# Mutating a minibinder against BceR

The target is the sensory transduction protein BceR from Bacillus subtilis.

Target sequence: MFKLLLIEDDESLFHEIKDRLTGWSYDVYGIQDFSQVLQEFAAVNPDCVIIDVQLPKFDGFHWCRLIRSRSNVPILFLSSRDHPADMVMSMQLGADDFIQKPFHFDVLIAKIQAMFRRVHHYNTEPSTIKTWCGAAVDAEQNLVSNDKGSVELTKNEMFILKQLIEQKNKIVSREELIRSLWNDERFVSDNTLTVNVNRLRKKLDALQLGAYIETKVGQGYIAKEEDKFYD

Starting binder sequence: MKYIDVSDEEALKILKNYRKANEEYNEKYKKLKDEESKKKLYKAYDEPGKAAYELLKSFGENDPEKLDKLIDELYQ

All structures and binding outcomes here are computed, and none has been checked by experiment.

## Ile71 to Ser

The binder's Ile71, in helix 3, rests against the target's Met89 and Gln92. Does changing it to Ser render the binder less effective?

Yes, it is predicted to be less effective, so the starting design remains the parent, the best design so far and the base for the next mutant. Ser71 hydrogen-bonds to Gln92 but loses Met89. A small polar group probably cannot replace that nonpolar contact.

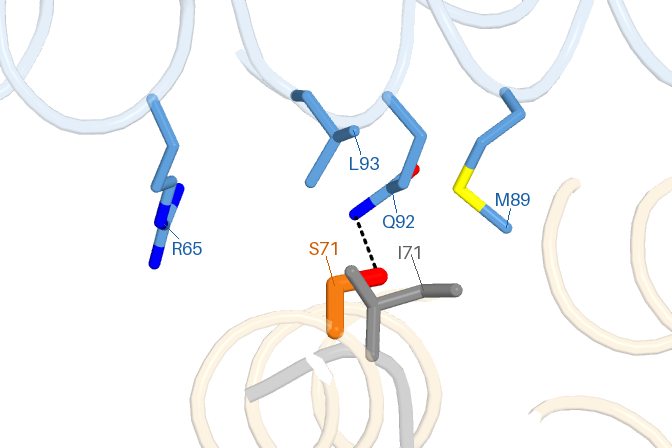
Ile71 to Ser, with the old side chain gray, the new one orange, and target residues including Met89 and Gln92 blue. Only one of the repeated predictions is pictured each time, with dashes for its possible hydrogen bonds; the text goes by what most predictions agree on, which may be fewer bonds.

## Asn22 to Arg and Asp46 to Asn

In helix 1, Asn22 hydrogen-bonds to the target's Asp59 and Arg81 and touches its Phe61. In helix 2, Asp46 hydrogen-bonds to the target's His83. Is the mutant with Arg22 and Asn46 a stronger binder than the parent?

No, it is predicted to be far weaker, with no reliable bound arrangement. A long, positive side chain may be unwelcome beside Arg81, though either mutation could be responsible.

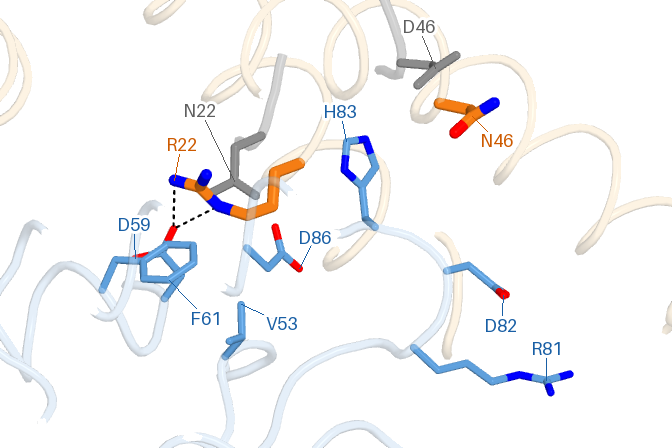
Asn22 to Arg and Asp46 to Asn, with target Asp59, Arg81 and His83.

## Asn22 to Ser and Tyr29 to Lys

Suppose Asn22, the partner of target Asp59, Phe61 and Arg81, becomes Ser, while helix 1's Tyr29, which has no lasting contact, becomes Lys. Would this be a poorer binder?

Yes, a much poorer one in the prediction. Ser22 keeps only Arg81, and Lys29 grazes the target's Gln54 and Ser80. The binder's Lys30 loses its salt bridge to target Asp9. The added positive charge may disturb this patch, but the two effects are not separated.

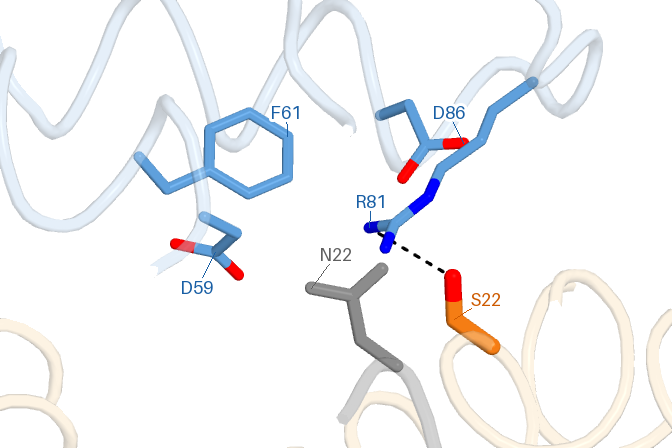
Asn22 to Ser, with target Asp59, Phe61 and Arg81.

## Asp72 to Trp and Tyr75 to Glu

In helix 3, Asp72 forms a salt bridge with the target's Arg65, and Tyr75 lies against that arginine and target Leu93. Would Trp72 and Glu75 hurt the binder's grip?

Yes, predicted binding weakens sharply, and the binder cannot be placed with confidence. Removing a charge pair and an aromatic contact together may unfasten this end of the helix.

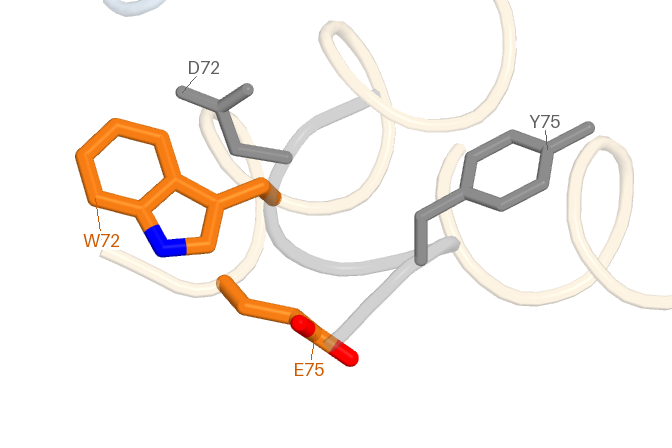
Asp72 to Trp and Tyr75 to Glu, with the parent overlaid on the mutant's pose.

## Lys57 to Gln

Lys57, in helix 2, leans on the target's Asn191. Does Gln here make the binder less effective?

No, it is predicted to be about equally effective, and the parent stays. Gln57 only brushes the target's Val88 and Asn191, suggesting that the lysine contributes little.

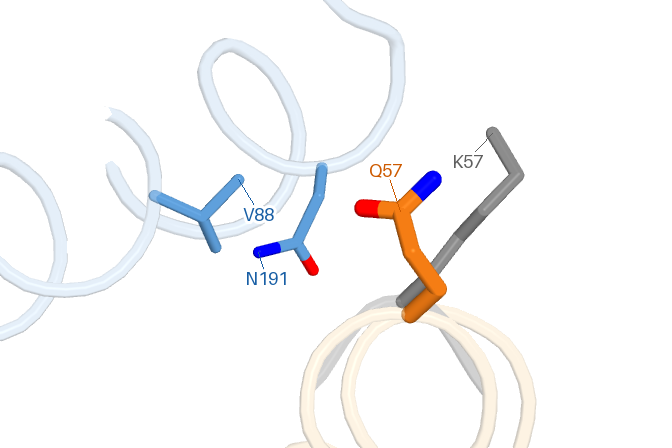
Lys57 to Gln, with target Val88 and Asn191.

## Asn22 to Ser and Glu23 to Leu

Asn22 meets the target's Asp59, Phe61 and Arg81, while its neighbor Glu23 has no steady partner. Is the mutant with Ser22 and Leu23 stronger than the parent?

Yes, it is predicted to bind more strongly, and both mutations carry forward. Ser22 hydrogen-bonds to Arg81 through both backbone and side chain, and Leu23 lightly touches Asp59. In the earlier Ser22 mutant, Glu23 sits close to the likewise negative Asp59, so removing that charge may help. The absence of Lys29 could also explain the difference.

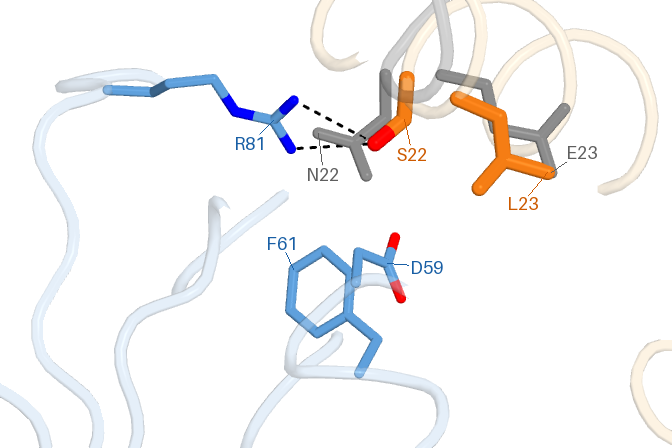
Asn22 to Ser and Glu23 to Leu, with target Asp59, Phe61 and Arg81.

## Tyr53 to Leu and Leu67 to His

Tyr53, in helix 2, covers the target's Pro84, Ala85 and Val88, and Leu67, in helix 3, meets its Gln92. Suppose they become Leu and His, respectively. Would binding be poorer?

Yes, the prediction is poorer. Leu53 reaches the same three residues, and His67 adds a hydrogen bond to Gln92, so the contacts offer no clear explanation. Leucine may cover this nonpolar patch less fully than a ring.

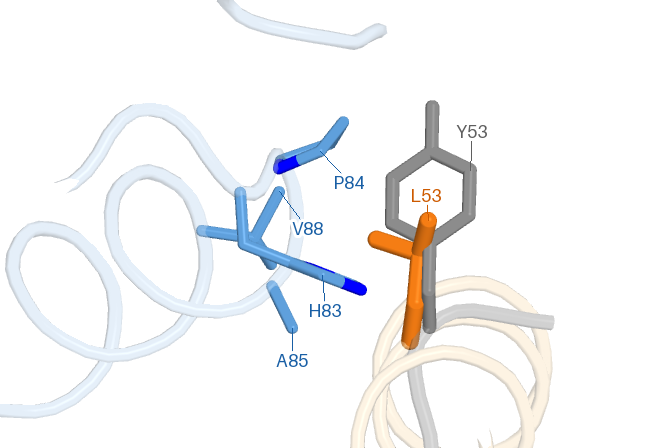
Tyr53 to Leu, with target Pro84, Ala85 and Val88.

## Tyr53 to Phe

Phe keeps the ring that Tyr53 lays over the target's Pro84, Ala85 and Val88, but lacks the hydroxyl. Would this mutation hurt the grip?

No, binding is expected to hold steady, and the parent keeps Tyr. Phe53 covers the same patch, so the hydroxyl appears dispensable.

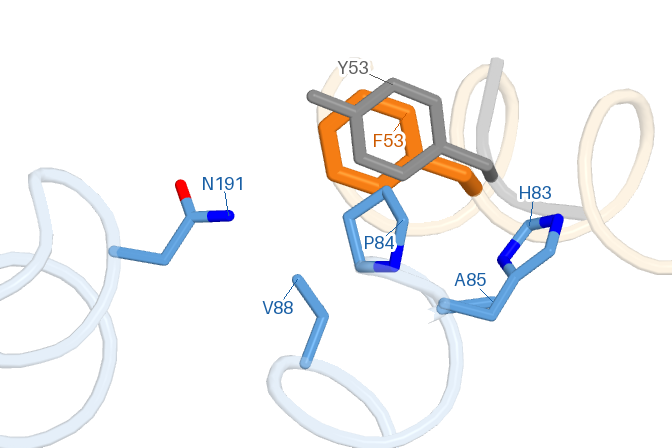
Tyr53 to Phe, with target Pro84, Ala85 and Val88.

## Gly60 to Thr and Ile71 to Met

Gly60, in helix 2, skims the target's Asn191, Thr194 and Asn198, while position 71 faces its Met89 and Gln92. Do Thr60 and Met71 render the binder less effective?

No, predicted binding is similar, and neither is kept. Thr60 fits against target Asn191, Thr194 and Val195, with no net benefit for the pair. Met71, unlike serine, preserves the Met89 contact, probably because it is long and nonpolar.

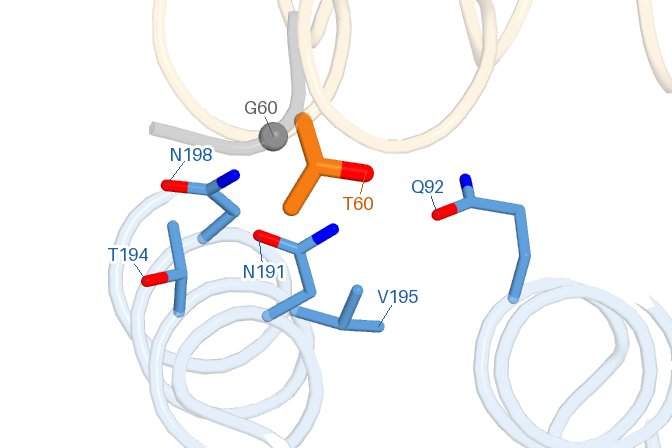
Gly60 to Thr, with target Asn191, Thr194, Val195 and Asn198.

## Asp46 to His and Tyr53 to Val

Asp46 hydrogen-bonds to the target's His83, beside the nonpolar patch under the binder's Tyr53. Is the mutant with His46 and Val53 stronger than the parent?

No, it is predicted to be far weaker, and no dependable complex emerges. Helix 2 may be losing a polar anchor and a broad packing surface at once.

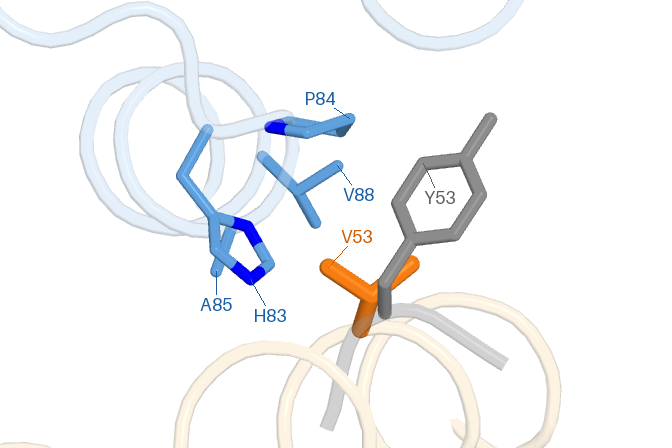
Tyr53 to Val, with target His83, Pro84, Ala85 and Val88.

## Gly49 to Ala

Gly49, in helix 2, hardly reaches the target's His83 and Ala85. Suppose it becomes Ala. Would this be a poorer binder?

No, it is predicted to be a better one, and Ala49 joins the parent. It nestles against His83, and the binder's Tyr18 gains a hydrogen bond to the backbone of Ala85. The methyl group likely fills a small gap, and alanine also favors a helix more than glycine does.

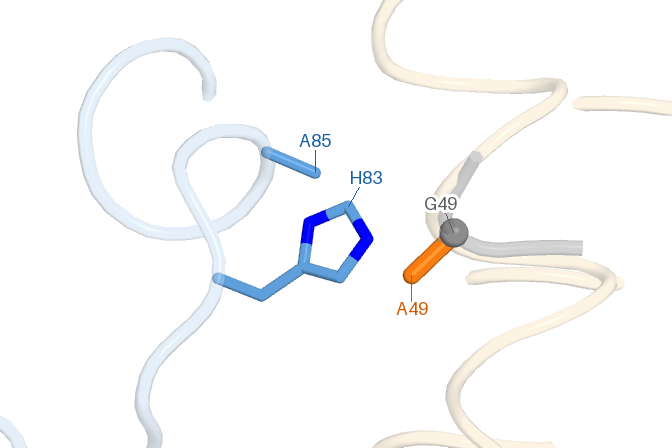
Gly49 to Ala, with target His83 and Ala85.

## Pro64 to Ile and Leu74 to Ala

In helix 3, Pro64 sits against the target's Asn198, and Leu74 grazes its Met89. Would Ile64 and Ala74 loosen the binder's hold?

No, modelled binding holds steady, and the parent is unchanged. Ile64 still meets Asn198, while Ala74 has no lasting contact, suggesting that the leucine is peripheral to binding.

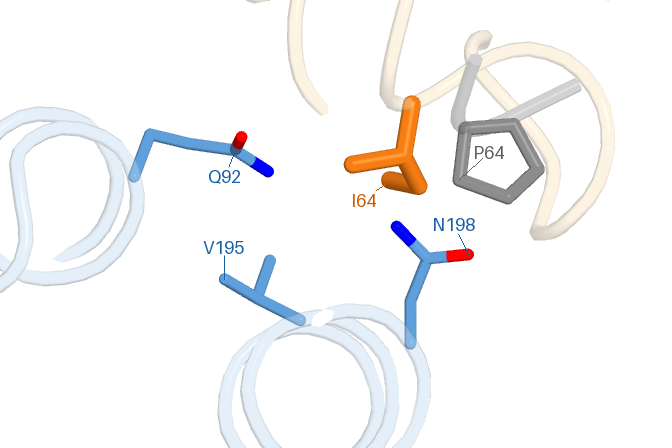
Pro64 to Ile, with target Gln92, Val195 and Asn198.

## Pro64 to Thr

Does replacing Pro64 with polar Thr, against the target's Asn198, make the binder less effective?

No, it is computed to be about as effective, and Pro stays. Thr64 keeps the contact and adds a hydrogen bond to Asn198, but the binder's Asp68 loses a salt bridge to target Lys202. The gains and losses may cancel.

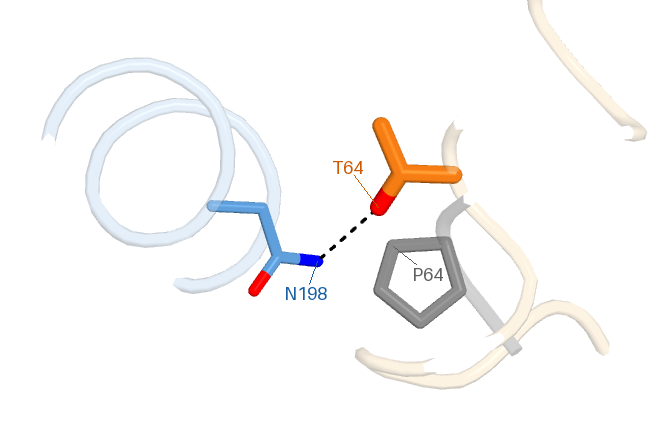
Pro64 to Thr, with target Asn198.

## Tyr25 to Trp and Leu74 to Ala

Tyr25, in helix 1, lies along the target's Arg81, and Leu74 just reaches its Met89. Is the mutant with Trp25 and Ala74 stronger than the parent?

No, it is predicted to be equivalent and is not adopted. Trp25 also rests on Arg81, and Ala74 again lacks a steady partner. Either aromatic side chain seems able to support the arginine.

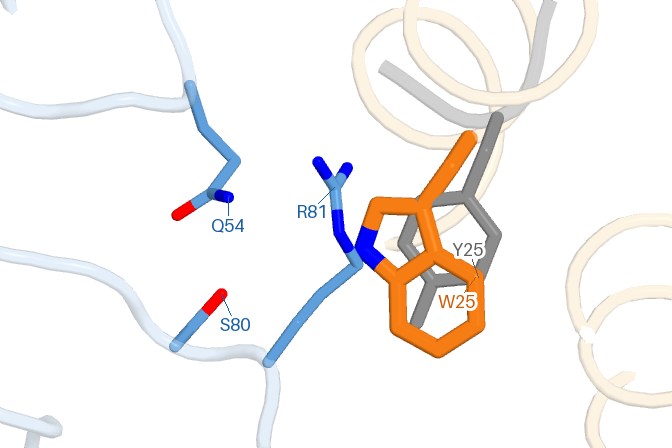
Tyr25 to Trp, with target Gln54, Ser80 and Arg81.

## Gly60 to Gln and Glu61 to Ala

At the end of helix 2, Gly60's backbone now hydrogen-bonds to the target's Asn198, and Glu61 brushes its Asn191 and Thr194. Suppose they become Gln and Ala, respectively. Would binding be poorer?

No, it is predicted to be about as good, and the parent stays. Gln60 hydrogen-bonds to target Gln92 and, through its backbone, to target Lys202, which Ala61 grazes. This edge apparently accepts alternative polar contacts.

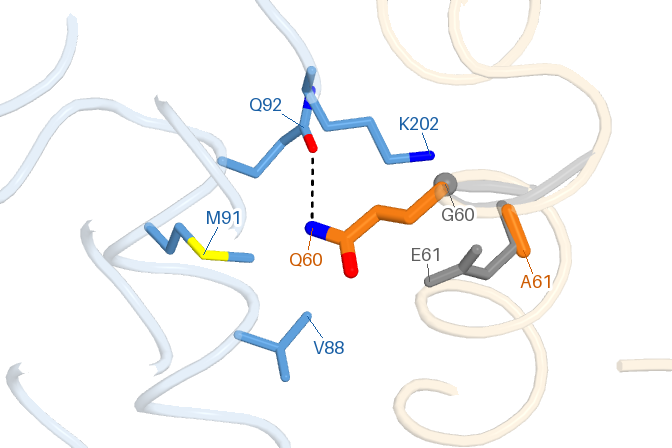
Gly60 to Gln and Glu61 to Ala near target Gln92 and Lys202, with the parent overlaid on the mutant's pose.

## Tyr18 to Arg and Asp46 to Leu

Tyr18, in helix 1, presses on the target's Ala85 and Met89 and hydrogen-bonds to its Asp86 and nearby backbone. Asp46 bonds to target His83. Would Arg18 and Leu46 hurt the grip?

Yes, predicted binding falls steeply, leaving no trustworthy pose. Leucine's side chain cannot hydrogen-bond, and arginine probably cannot reproduce the ring's fit. Neither can be blamed alone.

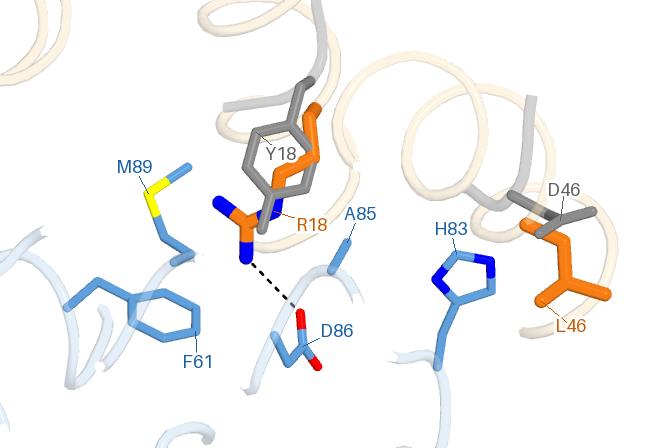
Tyr18 to Arg and Asp46 to Leu, with target His83, Ala85, Asp86 and Met89.

## Tyr29 to Glu and Glu65 to Asp

Tyr29 now skims the target's Gln54, while Glu65, in helix 3, lies near the target's negatively charged Asp205. Do Glu29 and Asp65 render the binder less effective?

No, it is predicted to be slightly more effective, and both carry forward. Glu29 still only skims Gln54, whereas Asp65 forms a salt bridge with target Lys202. The shorter acid may trade repulsion for attraction, though its effect is not isolated.

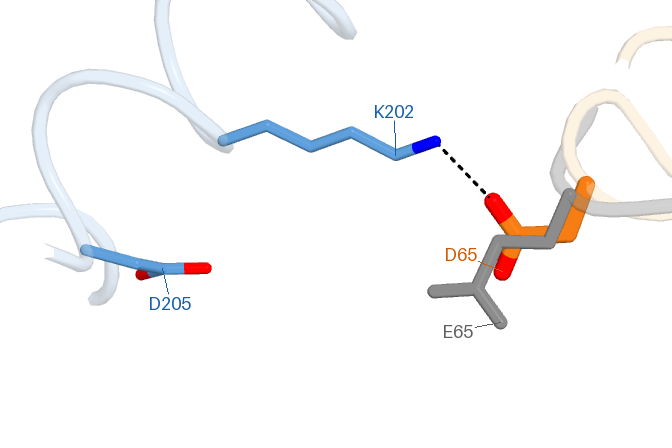
Glu65 to Asp, with target Lys202 and Asp205.

## Ser22 to Tyr and Leu67 to Gln

Ser22 hydrogen-bonds to the target's Arg81, and Leu67 rests on its Gln92. Is the mutant with Tyr22 and Gln67 stronger than the parent?

No, it is predicted to be far weaker. Tyr22 contacts target Val53, Phe61, Arg81 and Asp86, and Gln67 hydrogen-bonds to Gln92. However, the binder's Leu23, Lys30 and Leu56 lose target Asp9 in the case of the lysine, and Asp59 and Met89 in the case of the leucines. The bulky ring may shift the binder, or position 67 may prefer a nonpolar residue.

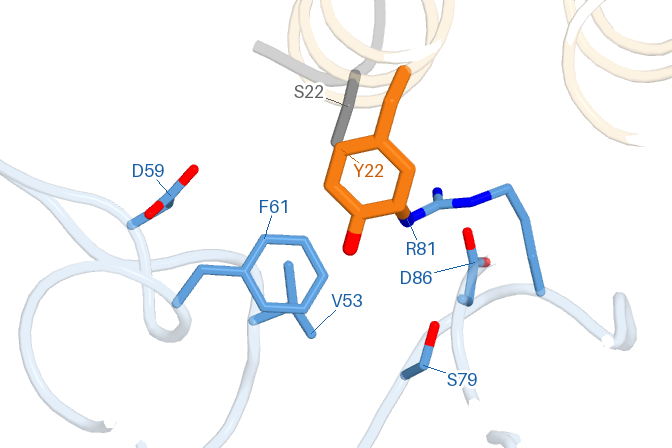
Ser22 to Tyr, with target Val53, Phe61, Arg81 and Asp86.

## The final design and what BceR wants

The best design combines Asn22 to Ser, Glu23 to Leu, Tyr29 to Glu, Gly49 to Ala and Glu65 to Asp. It is predicted to bind far better than the starting design, with a confidently modelled interface.

Final sequence: MKYIDVSDEEALKILKNYRKASLEYNEKEKKLKDEESKKKLYKAYDEPAKAAYELLKSFGENDPDKLDKLIDELYQ

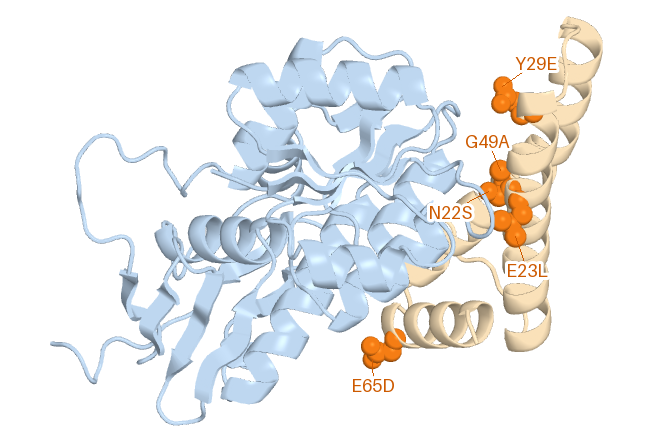
The final complex, with the target pale blue, the binder pale orange and the mutated side chains as orange spheres.

The predictions favor a binder built around the target's stretch from Arg81 to Met89. On helix 1, that means Tyr18 bonding to target Asp86, a small polar residue at 22 and an aromatic one at 25 beside Arg81, and Leu23 against target Asp59. On helix 2, they favor Asp46 and Ala49 against target His83, and Tyr or Phe at 53 over the adjoining nonpolar patch.

On helix 3, they favor acids at 65 and 68 for target Lys202, and Asp72 and Tyr75 for target Arg65. Nonpolar residues fare best at 67 and 71, although Ile71 is not among the final design's main contacts. Binder positions 57, 60, 61, 64 and 74 tolerate the substitutions tried.

The predictions argue against Ser at 71. With less certainty, because the mutations come in pairs, they also argue against bulk at 22, Lys at 29, replacing Asp46 or Asp72, and removing the rings at 18, 53 or 75.